# Nanobody variants against a Streptomycetaceae carrier domain-containing protein

The starting design was a 124-residue nanobody modelled against a largely helical face of a carrier domain-containing protein from Streptomycetaceae.

Target sequence: MDQTDPRQGPPTDDRAWLLDACAAITDQPVDADANLFEQGLTSLGVVRLSGAIQRRHGLRLGAVDLHDHPTVTQLSALIADRKESGV

Starting nanobody: QVQLQESGGGLVQPGGSLRLSCAASGFTLGNFAMSWVRQAPGEGREWVSGISGAPGGTDYADSVKGRFTIARDNVKNTLYLLMDSLKSDDTAVYYCAKVPYFDPSSGDYEVVSWGQGTQVTVSS

Numbering runs sequentially along each chain, without an antibody scheme. All structures and outcomes were computed, and none was confirmed by experiment.

Binder Ala33, Ser52, Gly53 and Ala54 surrounded target Asp20, while binder Phe32 lay against target Ala23, Asp27 and Gln28. In CDR3, Lys98 and Asp108 formed salt bridges with target Asp27 and Arg55, respectively. Each variant was built on and compared with the template, the best design so far.

## P100L

On a quick pass, P100L seemed to help predicted binding. In CDR3, Pro100 had only grazed target Asp20, Ala21 and Ala24. Leucine packed against target Ala21, Ala24 and Ile25 and made a backbone hydrogen bond with Ala21. The pose shifted, and binder Asp103 gained a salt bridge to target Arg56. Leucine probably covered this nonpolar patch better, and the variant became the template.

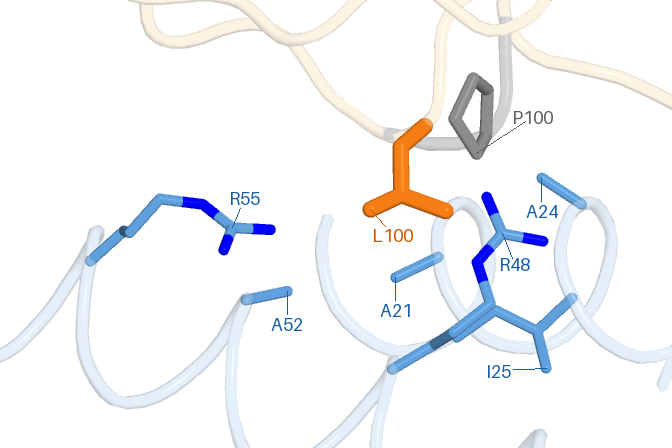
P100L, with the old side chain gray, the new one orange, and target residues including Ala21, Ala24 and Ile25 blue. Only one of the repeated predictions is pictured each time, with dashes for its possible hydrogen bonds; only those that persist from model to model count as bonds in the text.

## F32W

With F32W, predicted affinity fell far below the template's. Phe32 in CDR1 had rested on target Ala23, Ala24 and Asp27, and the variant could not be placed reliably. The larger indole may not have fitted against the helix.

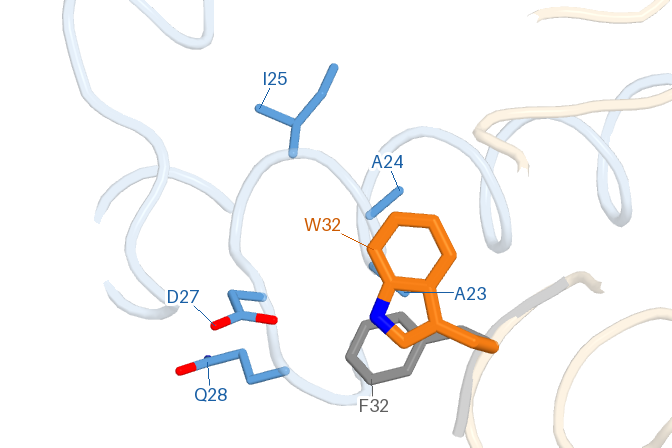
F32W overlaid on the template's pose, near target Ala23, Ala24 and Asp27.

## S52K

Following S52K, the nanobody was predicted to bind much less tightly. Ser52 in CDR2 had hydrogen-bonded to target Asp20, and no dependable pose emerged with lysine. Despite its complementary charge, lysine was probably too long.

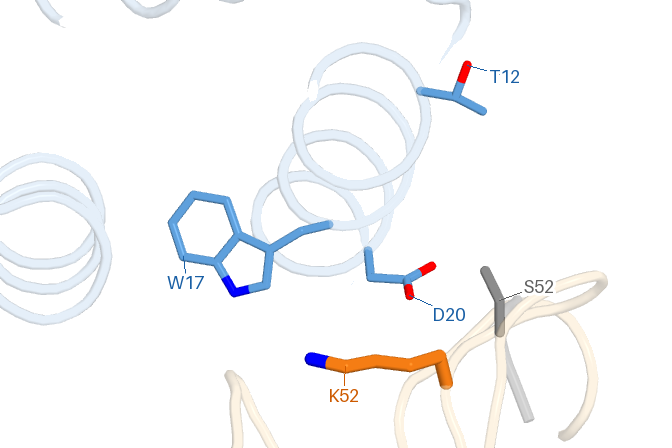
S52K near target Thr12, Trp17 and Asp20.

## A33H

At a glance, A33H seemed to hurt modelled binding badly. The methyl of CDR1 Ala33 had sat against target Asp20. Histidine left the pose uncertain, suggesting too little room for a ring.

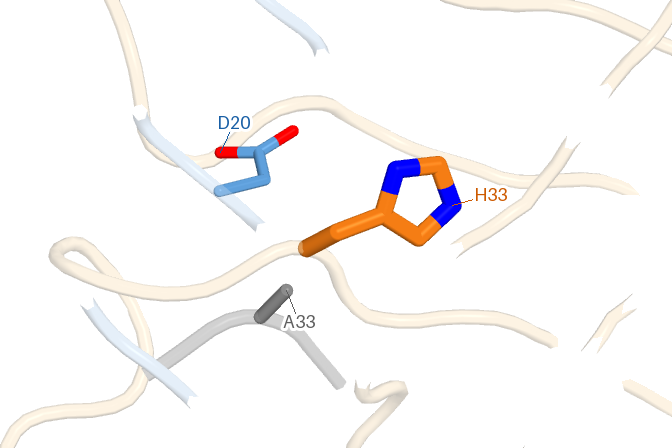
A33H beside target Asp20.

## A33K

Relative to the template, A33K sharply lowered computed affinity. Alanine's contact with target Asp20 gave way to an unresolved pose. As with histidine, bulk probably outweighed any attraction to the carboxylate.

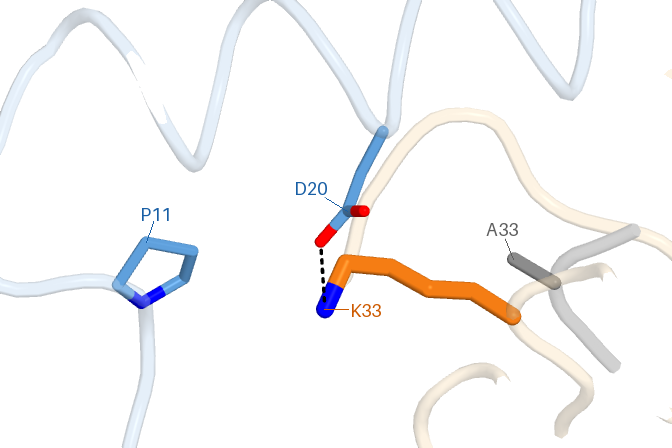
A33K with target Pro11 and Asp20.

## G53K

After G53K, far weaker binding was expected. The backbone of CDR2 Gly53 had hydrogen-bonded to target Asp20, and the variant had no convincing placement. A long side chain may have crowded the site or distorted the turn.

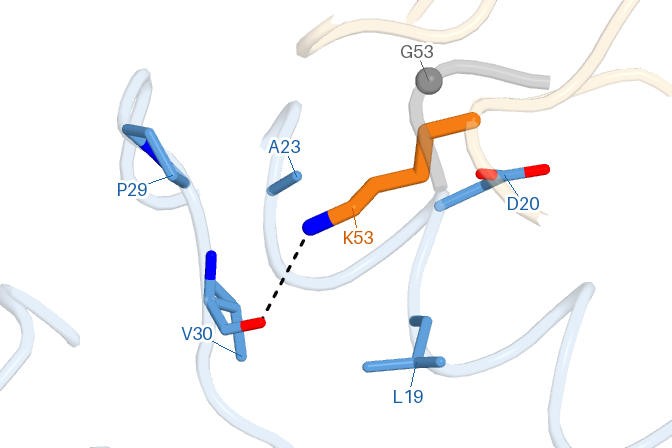
G53K near target Leu19, Asp20 and Ala23.

## L100D

A quick look at L100D showed a large loss in predicted binding. Leu100 had covered target Ala21, Ala24 and Ile25, whereas aspartate yielded no trustworthy pose. Burying a charge against these nonpolar residues was probably costly.

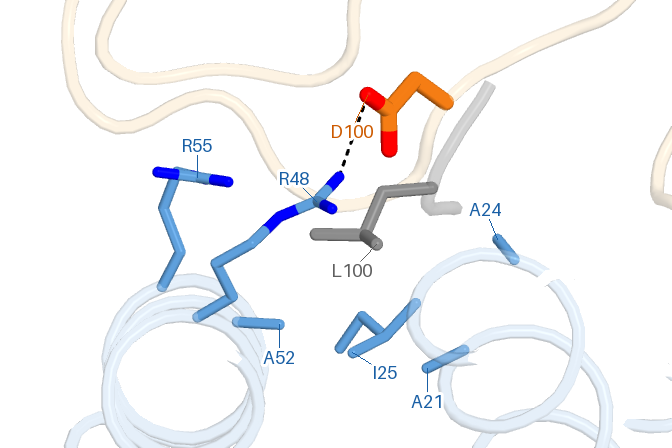
L100D with target Ala21, Ala24 and Ile25.

## S52Y

For S52Y, modelled affinity was much lower than the template's, and the pose was uncertain. Tyrosine retained a hydroxyl, but probably held it too far out to reproduce serine's hydrogen bond to target Asp20.

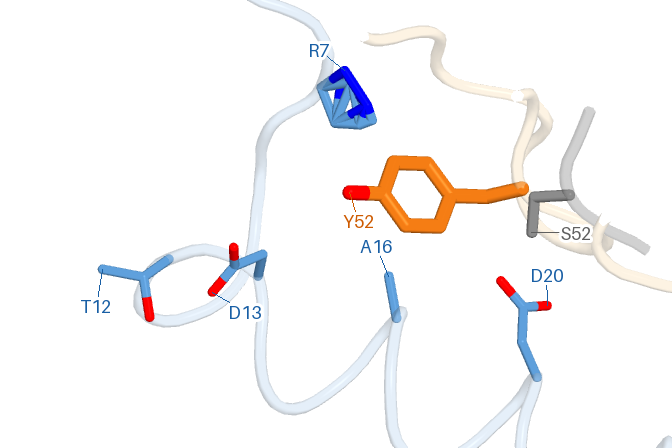
S52Y near target Thr12, Ala16 and Asp20.

## F32T

Following F32T, the binder was expected to hold far less tightly, with no reliable pose. Short, branched threonine presumably could not span target Ala23, Ala24 and Asp27 as the phenyl ring had.

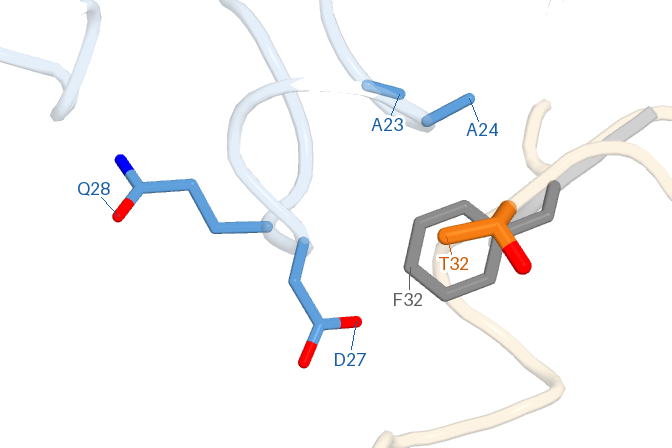
F32T beside target Ala23, Ala24, Asp27 and Gln28.

## T58V

On a quick pass, T58V seemed neutral for predicted binding. Thr58 in CDR2 had only brushed target Pro11, and the similarly shaped valine made no consistent contact. The hydroxyl apparently mattered little in this template, which kept threonine.

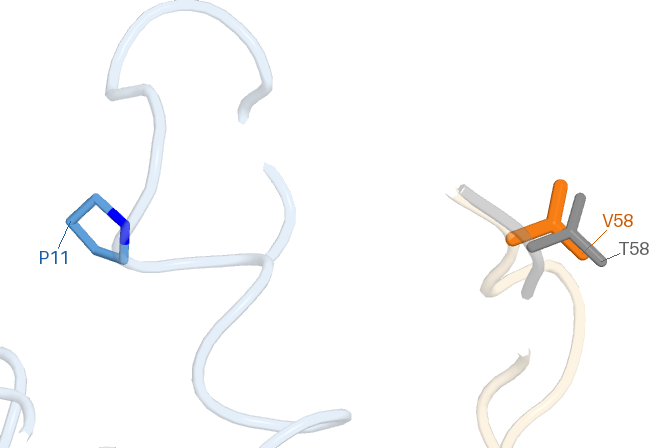
T58V near target Pro11.

## V112Y

Compared with the template, V112Y lowered predicted affinity. Val112 in CDR3 had scarcely reached target Ala24 and Arg48. Tyrosine packed against both and against target Ile25, and hydrogen-bonded to Arg48. These added contacts did not explain the loss, and valine stayed.

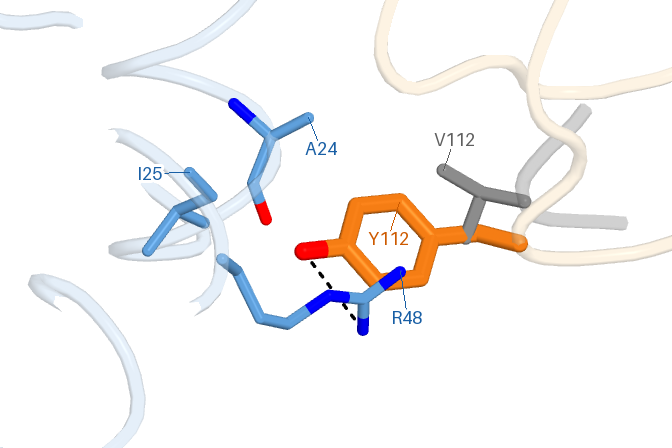
V112Y with target Ala24, Ile25 and Arg48.

## F32M

After F32M, binding was computed to be much weaker. Phenylalanine's packing on target Ala23, Ala24 and Asp27 gave way to an uncertain pose. Together with tryptophan and threonine, this suggested that the site needed a flat ring of particular size.

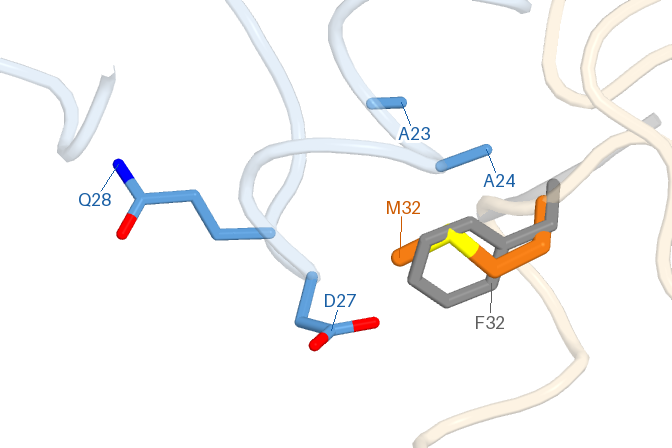
F32M near target Ala23, Ala24 and Asp27.

## S52D

At first look, S52D seemed to hurt predicted binding severely, leaving no credible pose. Target Asp20, serine's partner, would probably repel another carboxylate. Every replacement tried here was also larger than serine.

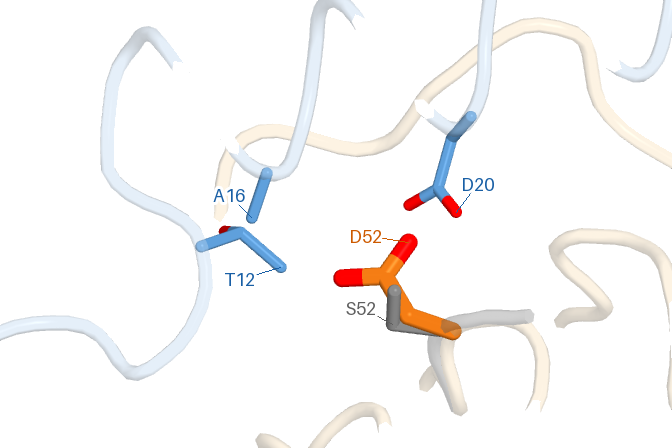
S52D overlaid on the template's pose, with target Thr12, Ala16 and Asp20.

## Y101M

With Y101M, predicted affinity rose far above the template's. Tyr101 in CDR3 had packed against target Trp17 and Ala52, and methionine kept only Trp17. Nearby, binder Phe102 gained a backbone hydrogen bond to target Trp17, binder Asp103 packed against target Arg56, and binder Asp108 recovered its salt bridge to target Arg55. Binder Leu100 lost its backbone bond to target Ala21.

The slimmer, more flexible methionine may have let the whole loop settle more favorably. This variant became the template.

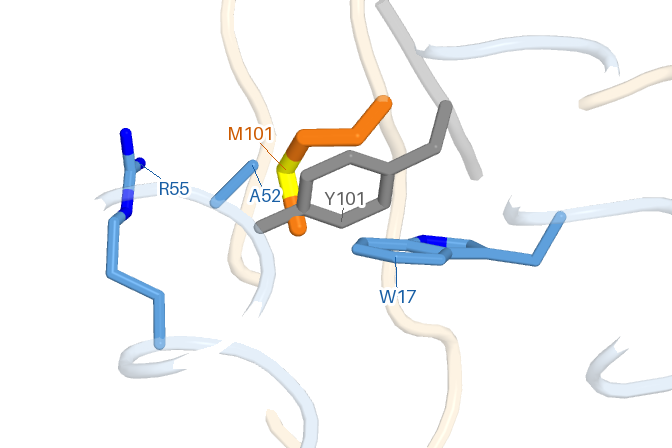
Y101M with target Trp17, Ala52 and Arg55.

## T58Y

Following T58Y, the nanobody was predicted to bind less tightly. Where threonine had skimmed target Pro11, tyrosine lay against target Arg7 and Gln8 and hydrogen-bonded to the Gln8 backbone. The pose shifted, and binder Phe102 lost its bond to target Trp17. Reaching this target loop may have disturbed the seating of CDR3, and the substitution was dropped.

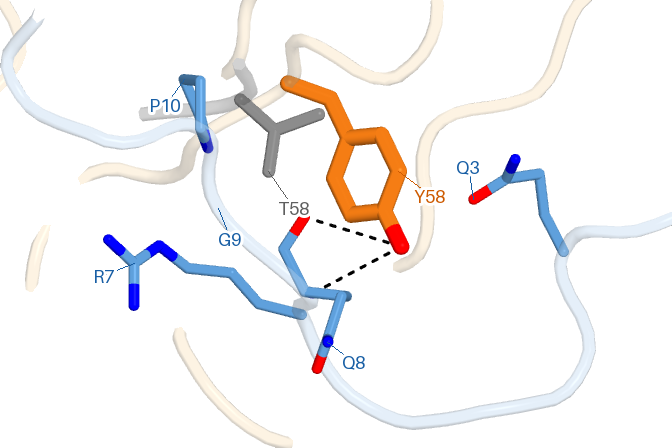
T58Y near target Arg7, Gln8, Gly9 and Pro10.

## F102W

A quick pass suggested that F102W helped modelled binding. Both aromatic residues made the same backbone hydrogen bond from CDR3 to target Trp17, so the contacts did not account for the gain. The substitution was carried into the template.

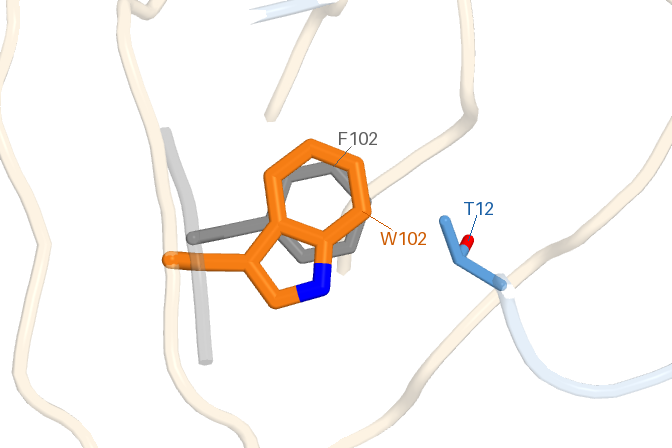
F102W near target Thr12.

## V99L

Relative to the template, V99L greatly lowered computed affinity. Val99 in CDR3 had made only glancing contact with target Ala24, yet leucine left the pose in doubt. The contacts offered no explanation, though valine may have supported the loop's shape.

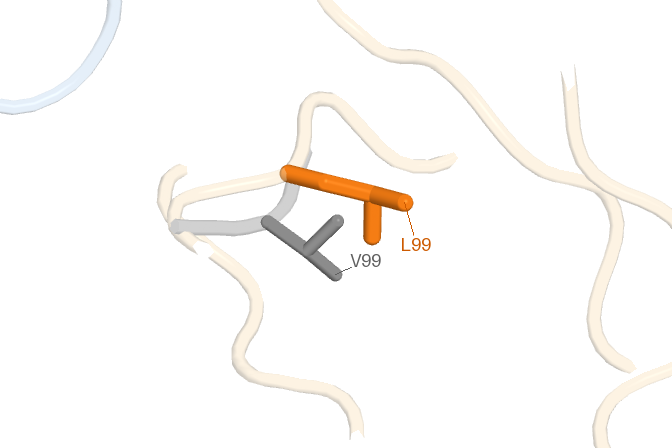
V99L, with no target residue close enough to be drawn.

## M101Y

After M101Y, weaker binding was expected. Methionine had by now packed against target Trp17 and Arg55. The restored tyrosine kept both, added target Ala52 and hydrogen-bonded to Arg55, so its own contacts did not explain the decline. Methionine, favored in both backgrounds, was retained.

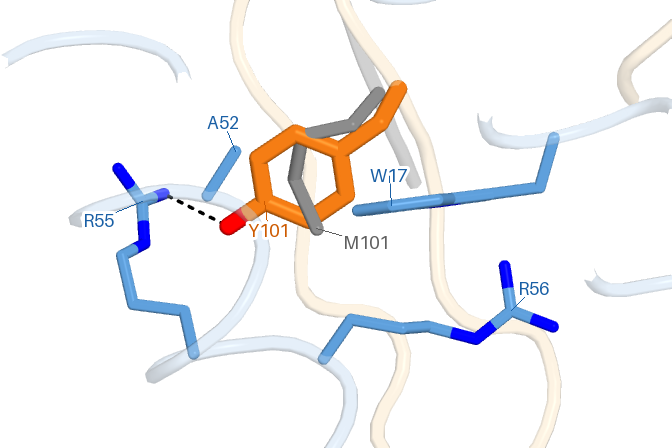
M101Y with target Trp17, Ala52, Arg55 and Arg56.

## The resulting design

The best design carried P100L/Y101M/F102W. It had a confidently modelled interface and was predicted to bind far better than the start.

Final sequence: QVQLQESGGGLVQPGGSLRLSCAASGFTLGNFAMSWVRQAPGEGREWVSGISGAPGGTDYADSVKGRFTIARDNVKNTLYLLMDSLKSDDTAVYYCAKVLMWDPSSGDYEVVSWGQGTQVTVSS

The binder still surrounded target Asp20. Its Thr58 and Asp59 now hydrogen-bonded to the target loop at Gly9, Pro10 and Thr12, while its Asp108, Glu110 and Tyr109 backbone converged on target Arg55.

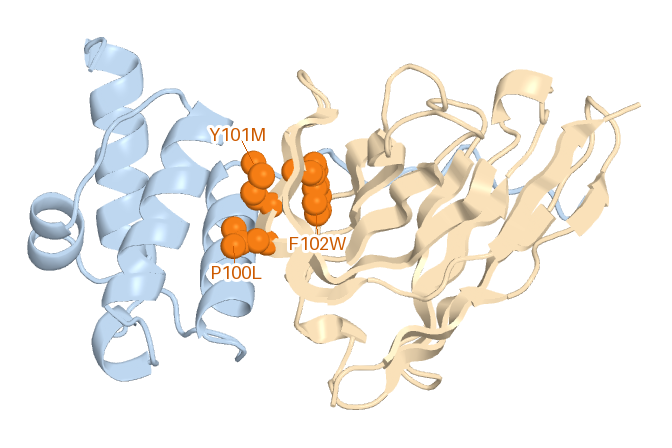
The whole final complex, with the target pale blue, the binder pale orange and the P100L/Y101M/F102W side chains as orange spheres.

## What this target wants from a binder

Around target Asp20, the predictions favored small binder residues: Ala33, Ser52 with its short hydroxyl, and Gly53. Larger replacements fared much worse, even positively charged ones. Binder position 32 favored phenylalanine over larger, smaller or flexible alternatives.

In CDR3, the predictions favored valine at 99, nonpolar leucine at 100 against target Ala21, Ala24 and Ile25, flexible methionine at 101 beside target Trp17, and tryptophan at 102. Binder Lys98 paired with target Asp27, and binder Asp108 and Glu110 with target Arg55, although no variant tested these charges.

The predictions argued against bulk near target Asp20, an acid on the nonpolar patch, and tyrosine at binder positions 58, 101 or 112, where extra contacts came with weaker modelled binding.